# Side-chain swaps in a minibinder against a GGDEF domain protein

The target is a GGDEF domain-containing protein from Gammaproteobacteria.

Target sequence: MHFSILSKFNLLFFSILFDTPPKFEAEFARWQRTGQSFVLALIDIDHFKSFNDSYGHAAGDEALSQVAALFQRHSRNYDFFARYGGEEFVLILPGTDTASANKTLEKLRLVVANHEWLLRQLTVSIGLASADLFDDKKQLLEVADQMLYKAKTQGRNQTSVFATL

Its site combines a largely hydrophobic helical stretch (K8 to D19), the following loop and a strand region around F80 to R83.

The starting minibinder has 83 residues: MIEKTIKFLRDLIENEPVSPELRALYERLIKLLQEFKVEGLGGPNGARIAEEIRDTLNQIKEIMEKHDPYLLEKWNEFIDKNV

Here is the predicted structure of the unmutated complex.
């Protein structure tokens, strides 16, 4: 199997995404200055194309709104949450270590999975990585994306966390 | 990063033999990047514009992989240096 899903173009795309909301850059700069870490989480709704194919895009748009509402209701005021693609979300967790972030993301994942969905159950796959483990933001972005890919290829509806081997 | 990418695209269009199809995609990407710079990911159109950027990047990559390995290498060098 080839790891090409982490293409250089994917890295460019993420770099463009985070250029306009400066939260990622600000959190990375704060970490470099103070040592106060943060966690980056990338989130994807499982089988969302199939959902849209079965129920139509209006139902898909409603589902996206509900997922976003669930994440916002269950995340903290300091967290940065945004949608960055059709079914893709980003969450930045300032002042949080890997273990605490994993607990938070697992709670959010289960909230989505256990929500009373009208049409059919939806789940999310999550990849996360801590700024503590990396000297530069390119590596942090790359590893968070690798973890999301791992969650998706290992069965979906799960959180994959980068940890030292 | 947005401004660096726009400059890179304009430099390619001006200085390299870019096919009409690929030029149209480069110009589309420039326009999307300009819109995204104003809108941002948090704006009401941010997610849609971001998705269009990714789709356009993927189309550019696919064309260059098949038909222009020279331009693809230029892109790889740009990404390695700036990302």
């Amino acid at each position: 199997m080839h790891f090409s899903i982490l293409s250089k173009f994917n890295l460019l795309f993420f770099s463009i995404l985070f250029d306009t909301p400066p939260k990622f850059e600000a959190e990375f700069a704060r970490w470099q200055r103070t040592g106060q870490s943060f966690v980056l989480a990338l989130i994807d709704i499982d089988h969302f194309k199939s959902f849209n194919d079965s129920y139509g895009h209006a139902a898909g748009d409603e589902a996206l709104s509900q997922v976003a509402a669930l994440f916002q209701r269950h995340s903290r005021n300091y967290d940065f949450f945004a949608r960055y693609g059709g079914e893709e979300f980003v969450l930045i967790l300032p002042g949080t270590d890997t273990a605490s972030a994993n607990k938070t993301l697992e709670k959010l994942r289960l909230v989505v999975a256990n929500h009373e969905w009208l049409l059919r159950q939806l789940t999310v796959s999550i990849g996360l990585a801590s700024a503590d483990l990396f000297d530069d933001k390119k590596q942090l972005l790359e590893v968070a994306d690798q973890m999301l890919y791992k969650a998706k290829t290992q069965g979906r509806n799960q959180t994959s966390v980068f940890a030292t081997l | 990063m947005i401004e660096k990418t726009i400059k890179f695209l304009r430099d390619l269009i001006e200085n390299e033999p870019v096919s009409p199809e690929l030029r149209a995609l480069y110009e589309r990407l420039i326009k999307l990047l300009q819109e995204f710079k104003v809108e941002g990911l948090g704006g009401p159109n941010g997610a849609r514009i971001a998705e269009e950027i990714r789709d356009t990047l993927n189309q550019i990559k696919e064309i260059m992989e098949k038909h222009d390995p020279y331009l693809l290498e230029k892109w790889n060098e740009f990404i390695d240096k700036n990302v």

All structures and binding outcomes here come from computation, not measurement. Each mutant is compared with the best design so far, the incumbent, and replaces it only by improving on it.

## I79V

What happens when binder I79, in helix 4, becomes valine?

Prediction: The swap is damaging. Isoleucine rests against target K8, F9 and L12. Valine is a carbon shorter and may fill that space less well, but the mutant cannot be placed reliably, so its contacts are unknown.

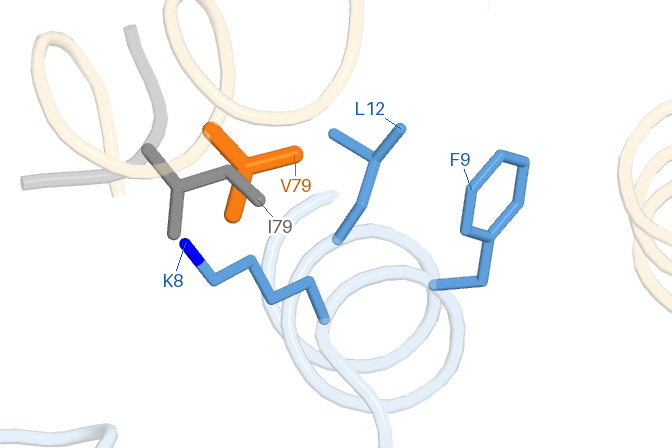
I79V beside target K8, F9 and L12, with the old side chain gray, the new one orange and target residues blue. Only one of the repeated predictions is pictured each time, with dashes for its possible hydrogen bonds; the text counts only contacts that most of the models share.

## V83N

How does asparagine fare at the binder's C-terminus?

Prediction: V83N is tolerated. Valine contacts target L11, L12 and S15, whereas asparagine hydrogen-bonds to S15 and touches target K138. Polar contact plausibly offsets the lost hydrophobic packing. The incumbent stays.

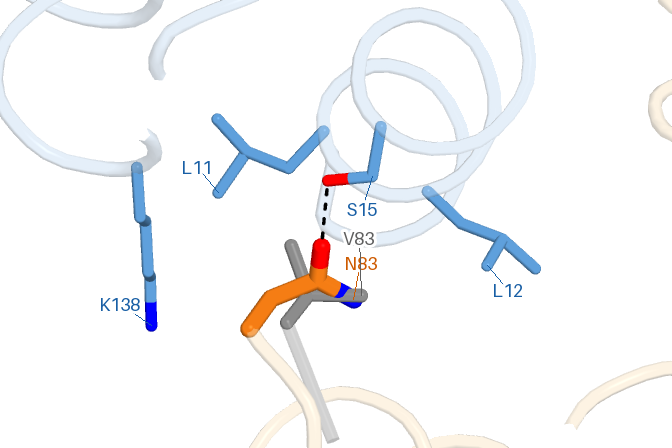
V83N with target L11, L12, S15 and K138.

## K61I

What does isoleucine do in place of binder K61, in helix 3?

Prediction: It is damaging. Lysine lies against target F9, and the mutant's position is uncertain. A stiff, branched side chain may suit this spot less than a flexible one with a polar tip.

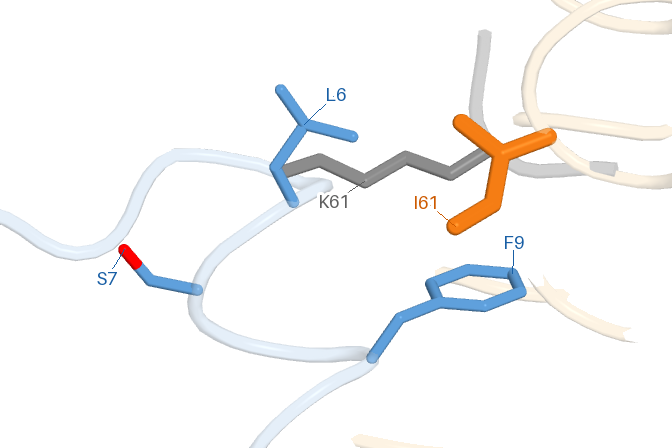
K61I with target L6, S7 and F9.

## G46A

Does adding a methyl group at binder G46 matter?

Prediction: The swap is strongly advantageous. Neither residue holds a steady target contact, but binder A47 gains target Y84 and G85, and binder L41 now hydrogen-bonds backbone to backbone with target T20. Alanine favors helices, so it may steady helix 3 and position its neighbors. This mutant becomes the incumbent.

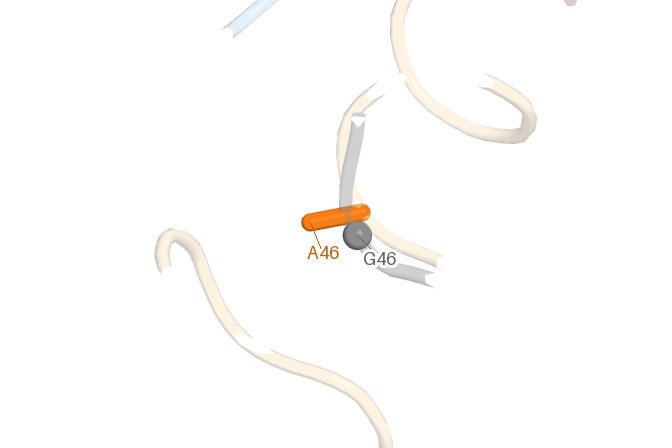
G46A, with no target residue near enough to draw.

## L33W, K37R and R54E

What follows from these three swaps in binder helices 2 and 3?

Prediction: Together they are severely damaging. In the incumbent, L33 contacts target I16, K37 grazes target T20, and R54 lies on target F13 and forms a salt bridge with target E88. The mutant has no dependable placement. Tryptophan may crowd I16 and glutamate may repel E88, but no single swap can be blamed.

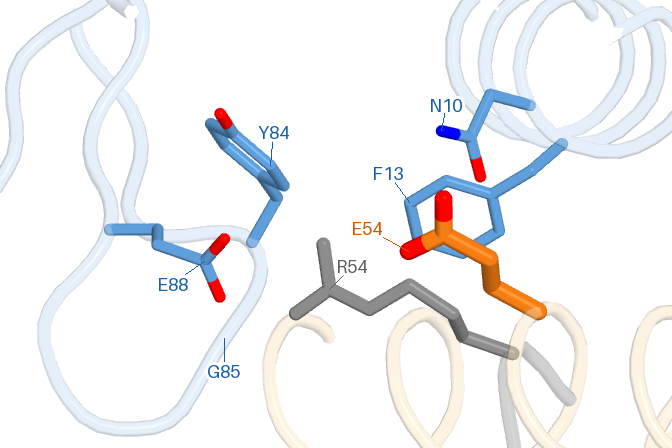
R54E overlaid on the incumbent's pose, with target N10, F13, Y84, G85 and E88.

## L41P

How does proline compare with leucine in the binder loop after helix 2?

Prediction: L41P is highly damaging. Leucine nestles among target L17, F18, F80, A82 and Y84, while its backbone bonds to target T20. Proline has less reach, lacks an amide hydrogen and constrains the loop, any of which could explain why no reliable complex emerges.

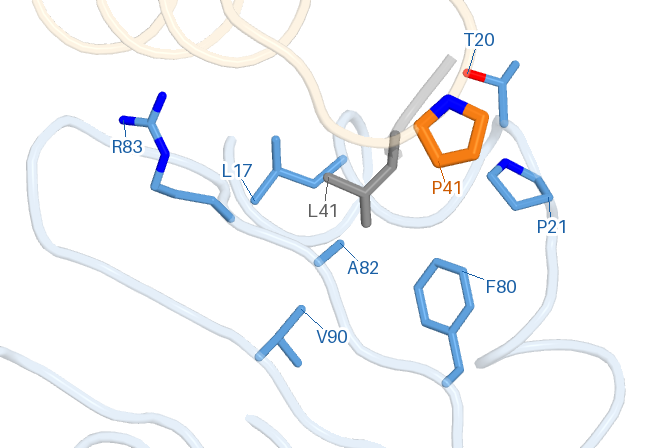
L41P overlaid on the incumbent's pose, with target residues including L17, T20, F80 and A82.

## G40L

What is the effect of leucine at the neighboring binder position?

Prediction: A strongly damaging one. G40 only brushes target T20, and the mutant's docking is unresolved. The loop may need a backbone shape that glycine adopts easily, or may lack room for a large side chain.

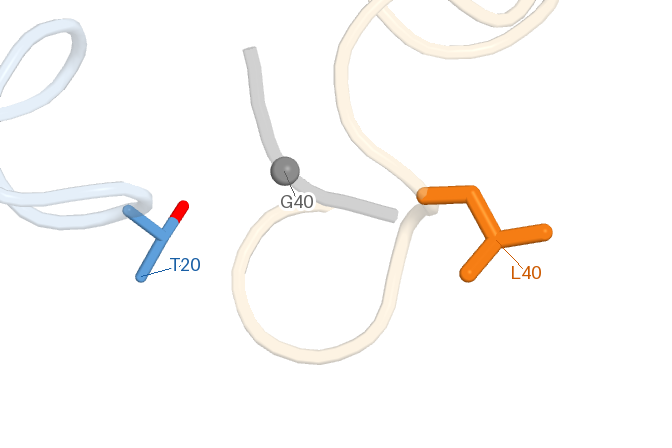
G40L overlaid on the incumbent's pose, beside target T20.

## I2M

What changes with methionine at binder I2, in helix 1?

Prediction: This swap is damaging. Methionine keeps the contact with target I16 and the backbone hydrogen bond to target D19, but trades packing against D19 for target T20. Binder F36 also gains T20, while hydrogen bonds from binder L41 to T20 and binder E51 to target G86 disappear. Those losses may be the cost.

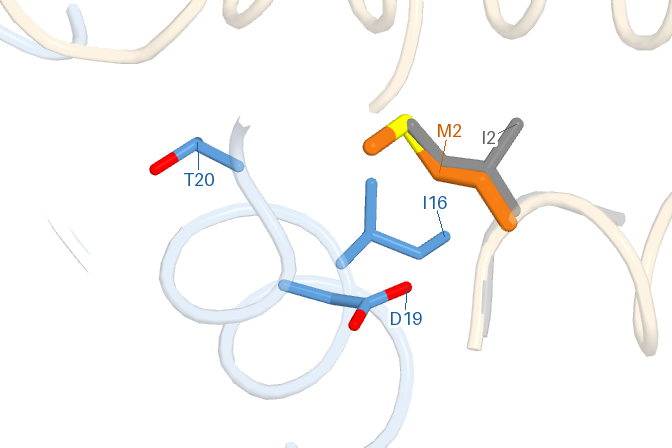
I2M with target I16, D19 and T20.

## K61E

What comes of reversing the charge at binder K61?

Prediction: Glutamate is advantageous. Like lysine, it lies against target F9, but the binder shifts. Binder M1 gains target I16 and binder F36 gains target T20 and F80, while the N-terminal backbone bonds to target D19 are lost. Given isoleucine's result, a flexible, polar-tipped residue seems to suit here, though the contacts do not explain the charge preference. E61 is carried forward.

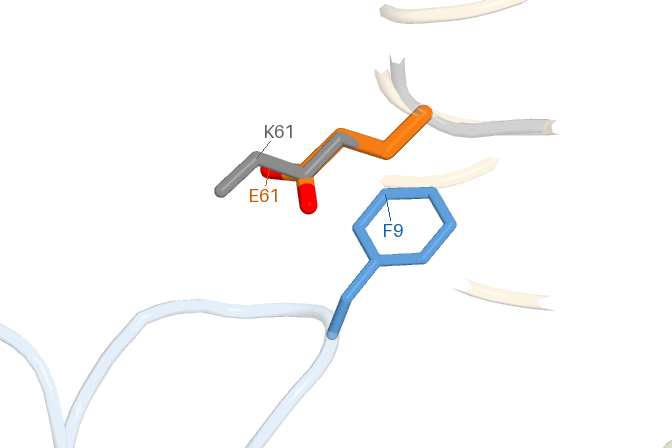
K61E beside target F9, with the earlier binder overlaid on the mutant's pose.

## R54Y

How does tyrosine compare with binder R54, in helix 3?

Prediction: It is tolerated. Both hydrogen-bond to target N10 and contact target F13 and Y84. Tyrosine loses the bond to the Y84 backbone but adds contact with target G85, apparently an even exchange. The incumbent keeps arginine.

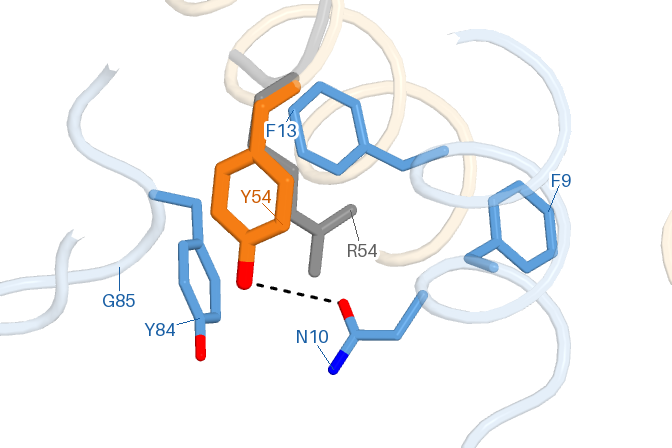
R54Y with target F9, N10, F13, Y84 and G85.

## N45G, A47G and R54Y

What if that tyrosine comes with two glycines early in binder helix 3?

Prediction: The combination is advantageous. Position 45 has no lasting target contact either way. A47 rested on target A82, whereas G47 skims target F80, F81 and A82. Y54 makes the same contacts as in the single mutant, and binder E51 exchanges a bond to the backbone of target R83 for a salt bridge with it. Since R54Y alone is neutral, the glycines probably contribute, perhaps by letting the helix settle differently. All three swaps enter the incumbent.

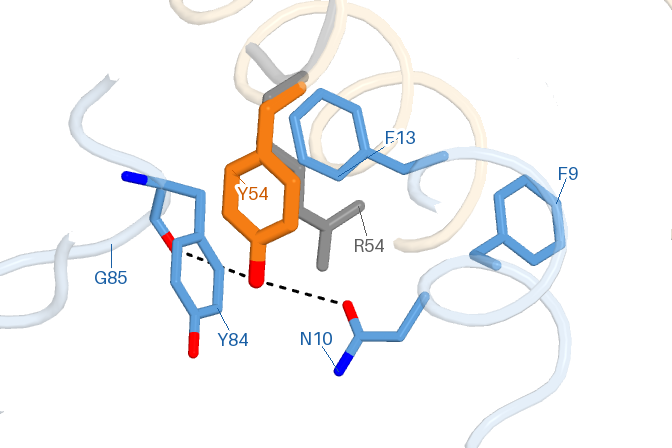
R54Y in the triple mutant, with target F9, N10, F13, Y84 and G85.

## E39D, L41F and D80E

How does the binder respond to two acid exchanges and an aromatic loop residue?

Prediction: The set is damaging. Position 39 stays marginal, near target K23, and E80 preserves the salt bridge to target K8. L41 contacts target T20 and F80, with backbone bonds to target P21 and K23. F41 reaches target P21, F24, F28, F80 and P94 but lacks those bonds. Binder I2 regains target D19, while binder M1 and F36 lose contacts. A disturbed loop is a plausible cause, though no swap is isolated.

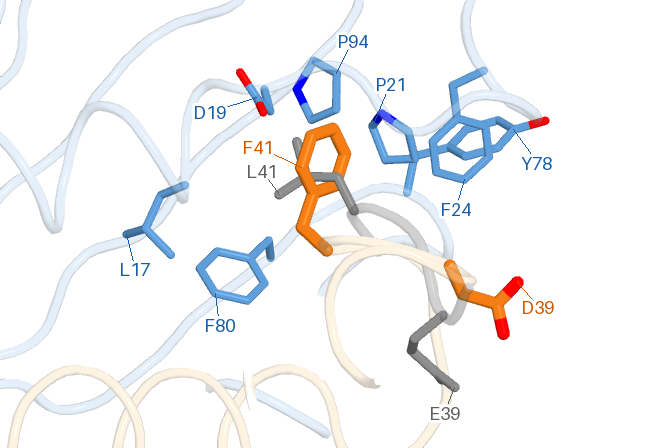
L41F and E39D, with target residues including P21, F24, F80 and P94.

## I79V

How does valine at binder position 79 fare in the present incumbent?

Prediction: Here it is tolerated. Valine keeps target K8 but loses target F9 and L12, and binder N76 loses K8. The swap was damaging in the starting design, so the intervening changes may cushion the loss. Isoleucine stays.

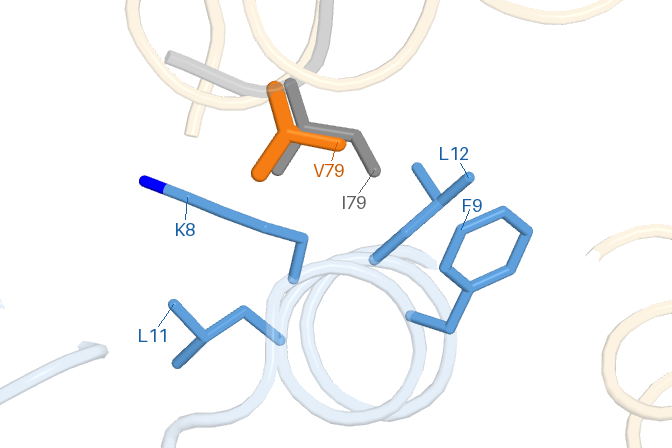
I79V with target K8, F9, L11 and L12.

## E52Q

Does removing the charge from binder E52, in helix 3, matter?

Prediction: E52Q is tolerated. Neither side chain engages the target consistently, which likely explains the unchanged outcome. The incumbent stands.

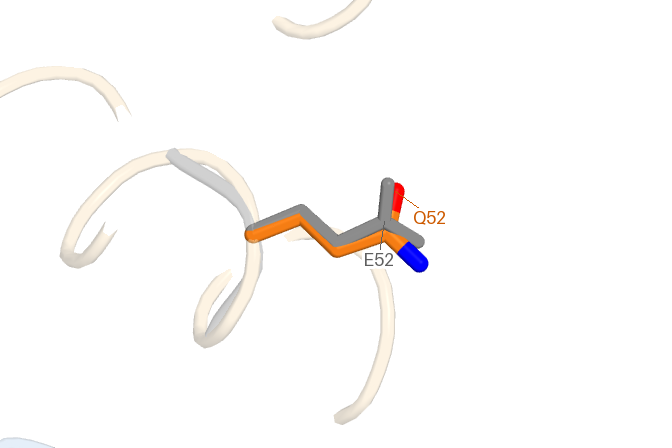
E52Q, with no target residue close enough to show.

## M64G

What happens when binder M64, in helix 3, loses its side chain?

Prediction: The loss is tolerated. Glycine gives up methionine's contact with target F9, and binder I53 loses target F13. Binder I60 now touches F9, which may compensate. Methionine is retained.

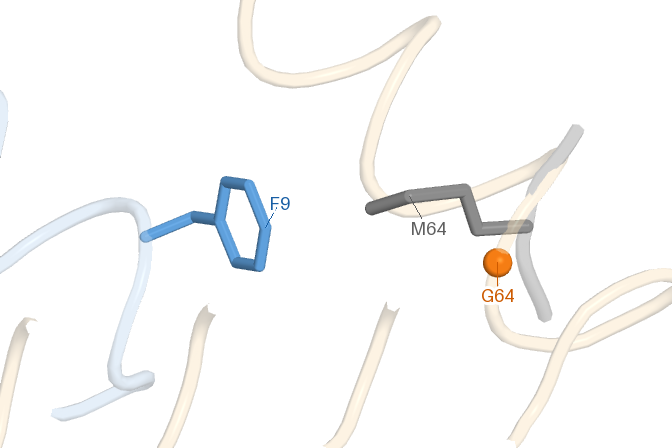
M64G beside target F9.

## The overall best design

The best design carries N45G, G46A, A47G, R54Y and K61E. It is predicted to be strongly advantageous relative to the start, with a confidently modelled interface.

Final sequence: MIEKTIKFLRDLIENEPVSPELRALYERLIKLLQEFKVEGLGGPGAGRIAEEIYDTLNQIEEIMEKHDPYLLEKWNEFIDKNV

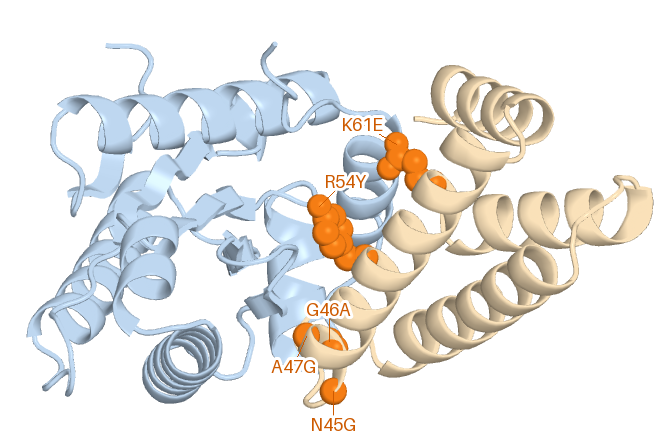
The final complex, with the target pale blue, the binder pale orange and side chains that differ from the start as orange spheres.

## What this target wants

The predictions favor hydrophobic cover along the target's helix. Binder L57, L72, W75 and I79 surround target F9, binder A50 and I53 meet target F13, and binder I2, L33 and F36 cover target I16. Binder F36, L41 and A46 meet target F80. Salt bridges join binder D80 to target K8 and binder E51 to target R83.

In the binder's loop, the predictions favor glycine at 40 and leucine at 41, with backbone bonds to the target's loop. Helix 3 does best with small residues at 45 to 47, notably alanine at 46, and with glutamate at 61. Position 54 suits tyrosine or arginine, each able to lie on target F13 and hydrogen-bond to target N10. Positions 52, 64 and 83 each tolerate the swap tried.

Swaps to avoid, by these predictions, are G40L, L41P, K61I and I2M, along with the sets L33W/K37R/R54E and E39D/L41F/D80E. Shortening I79 is a risk that depends on the rest of the binder.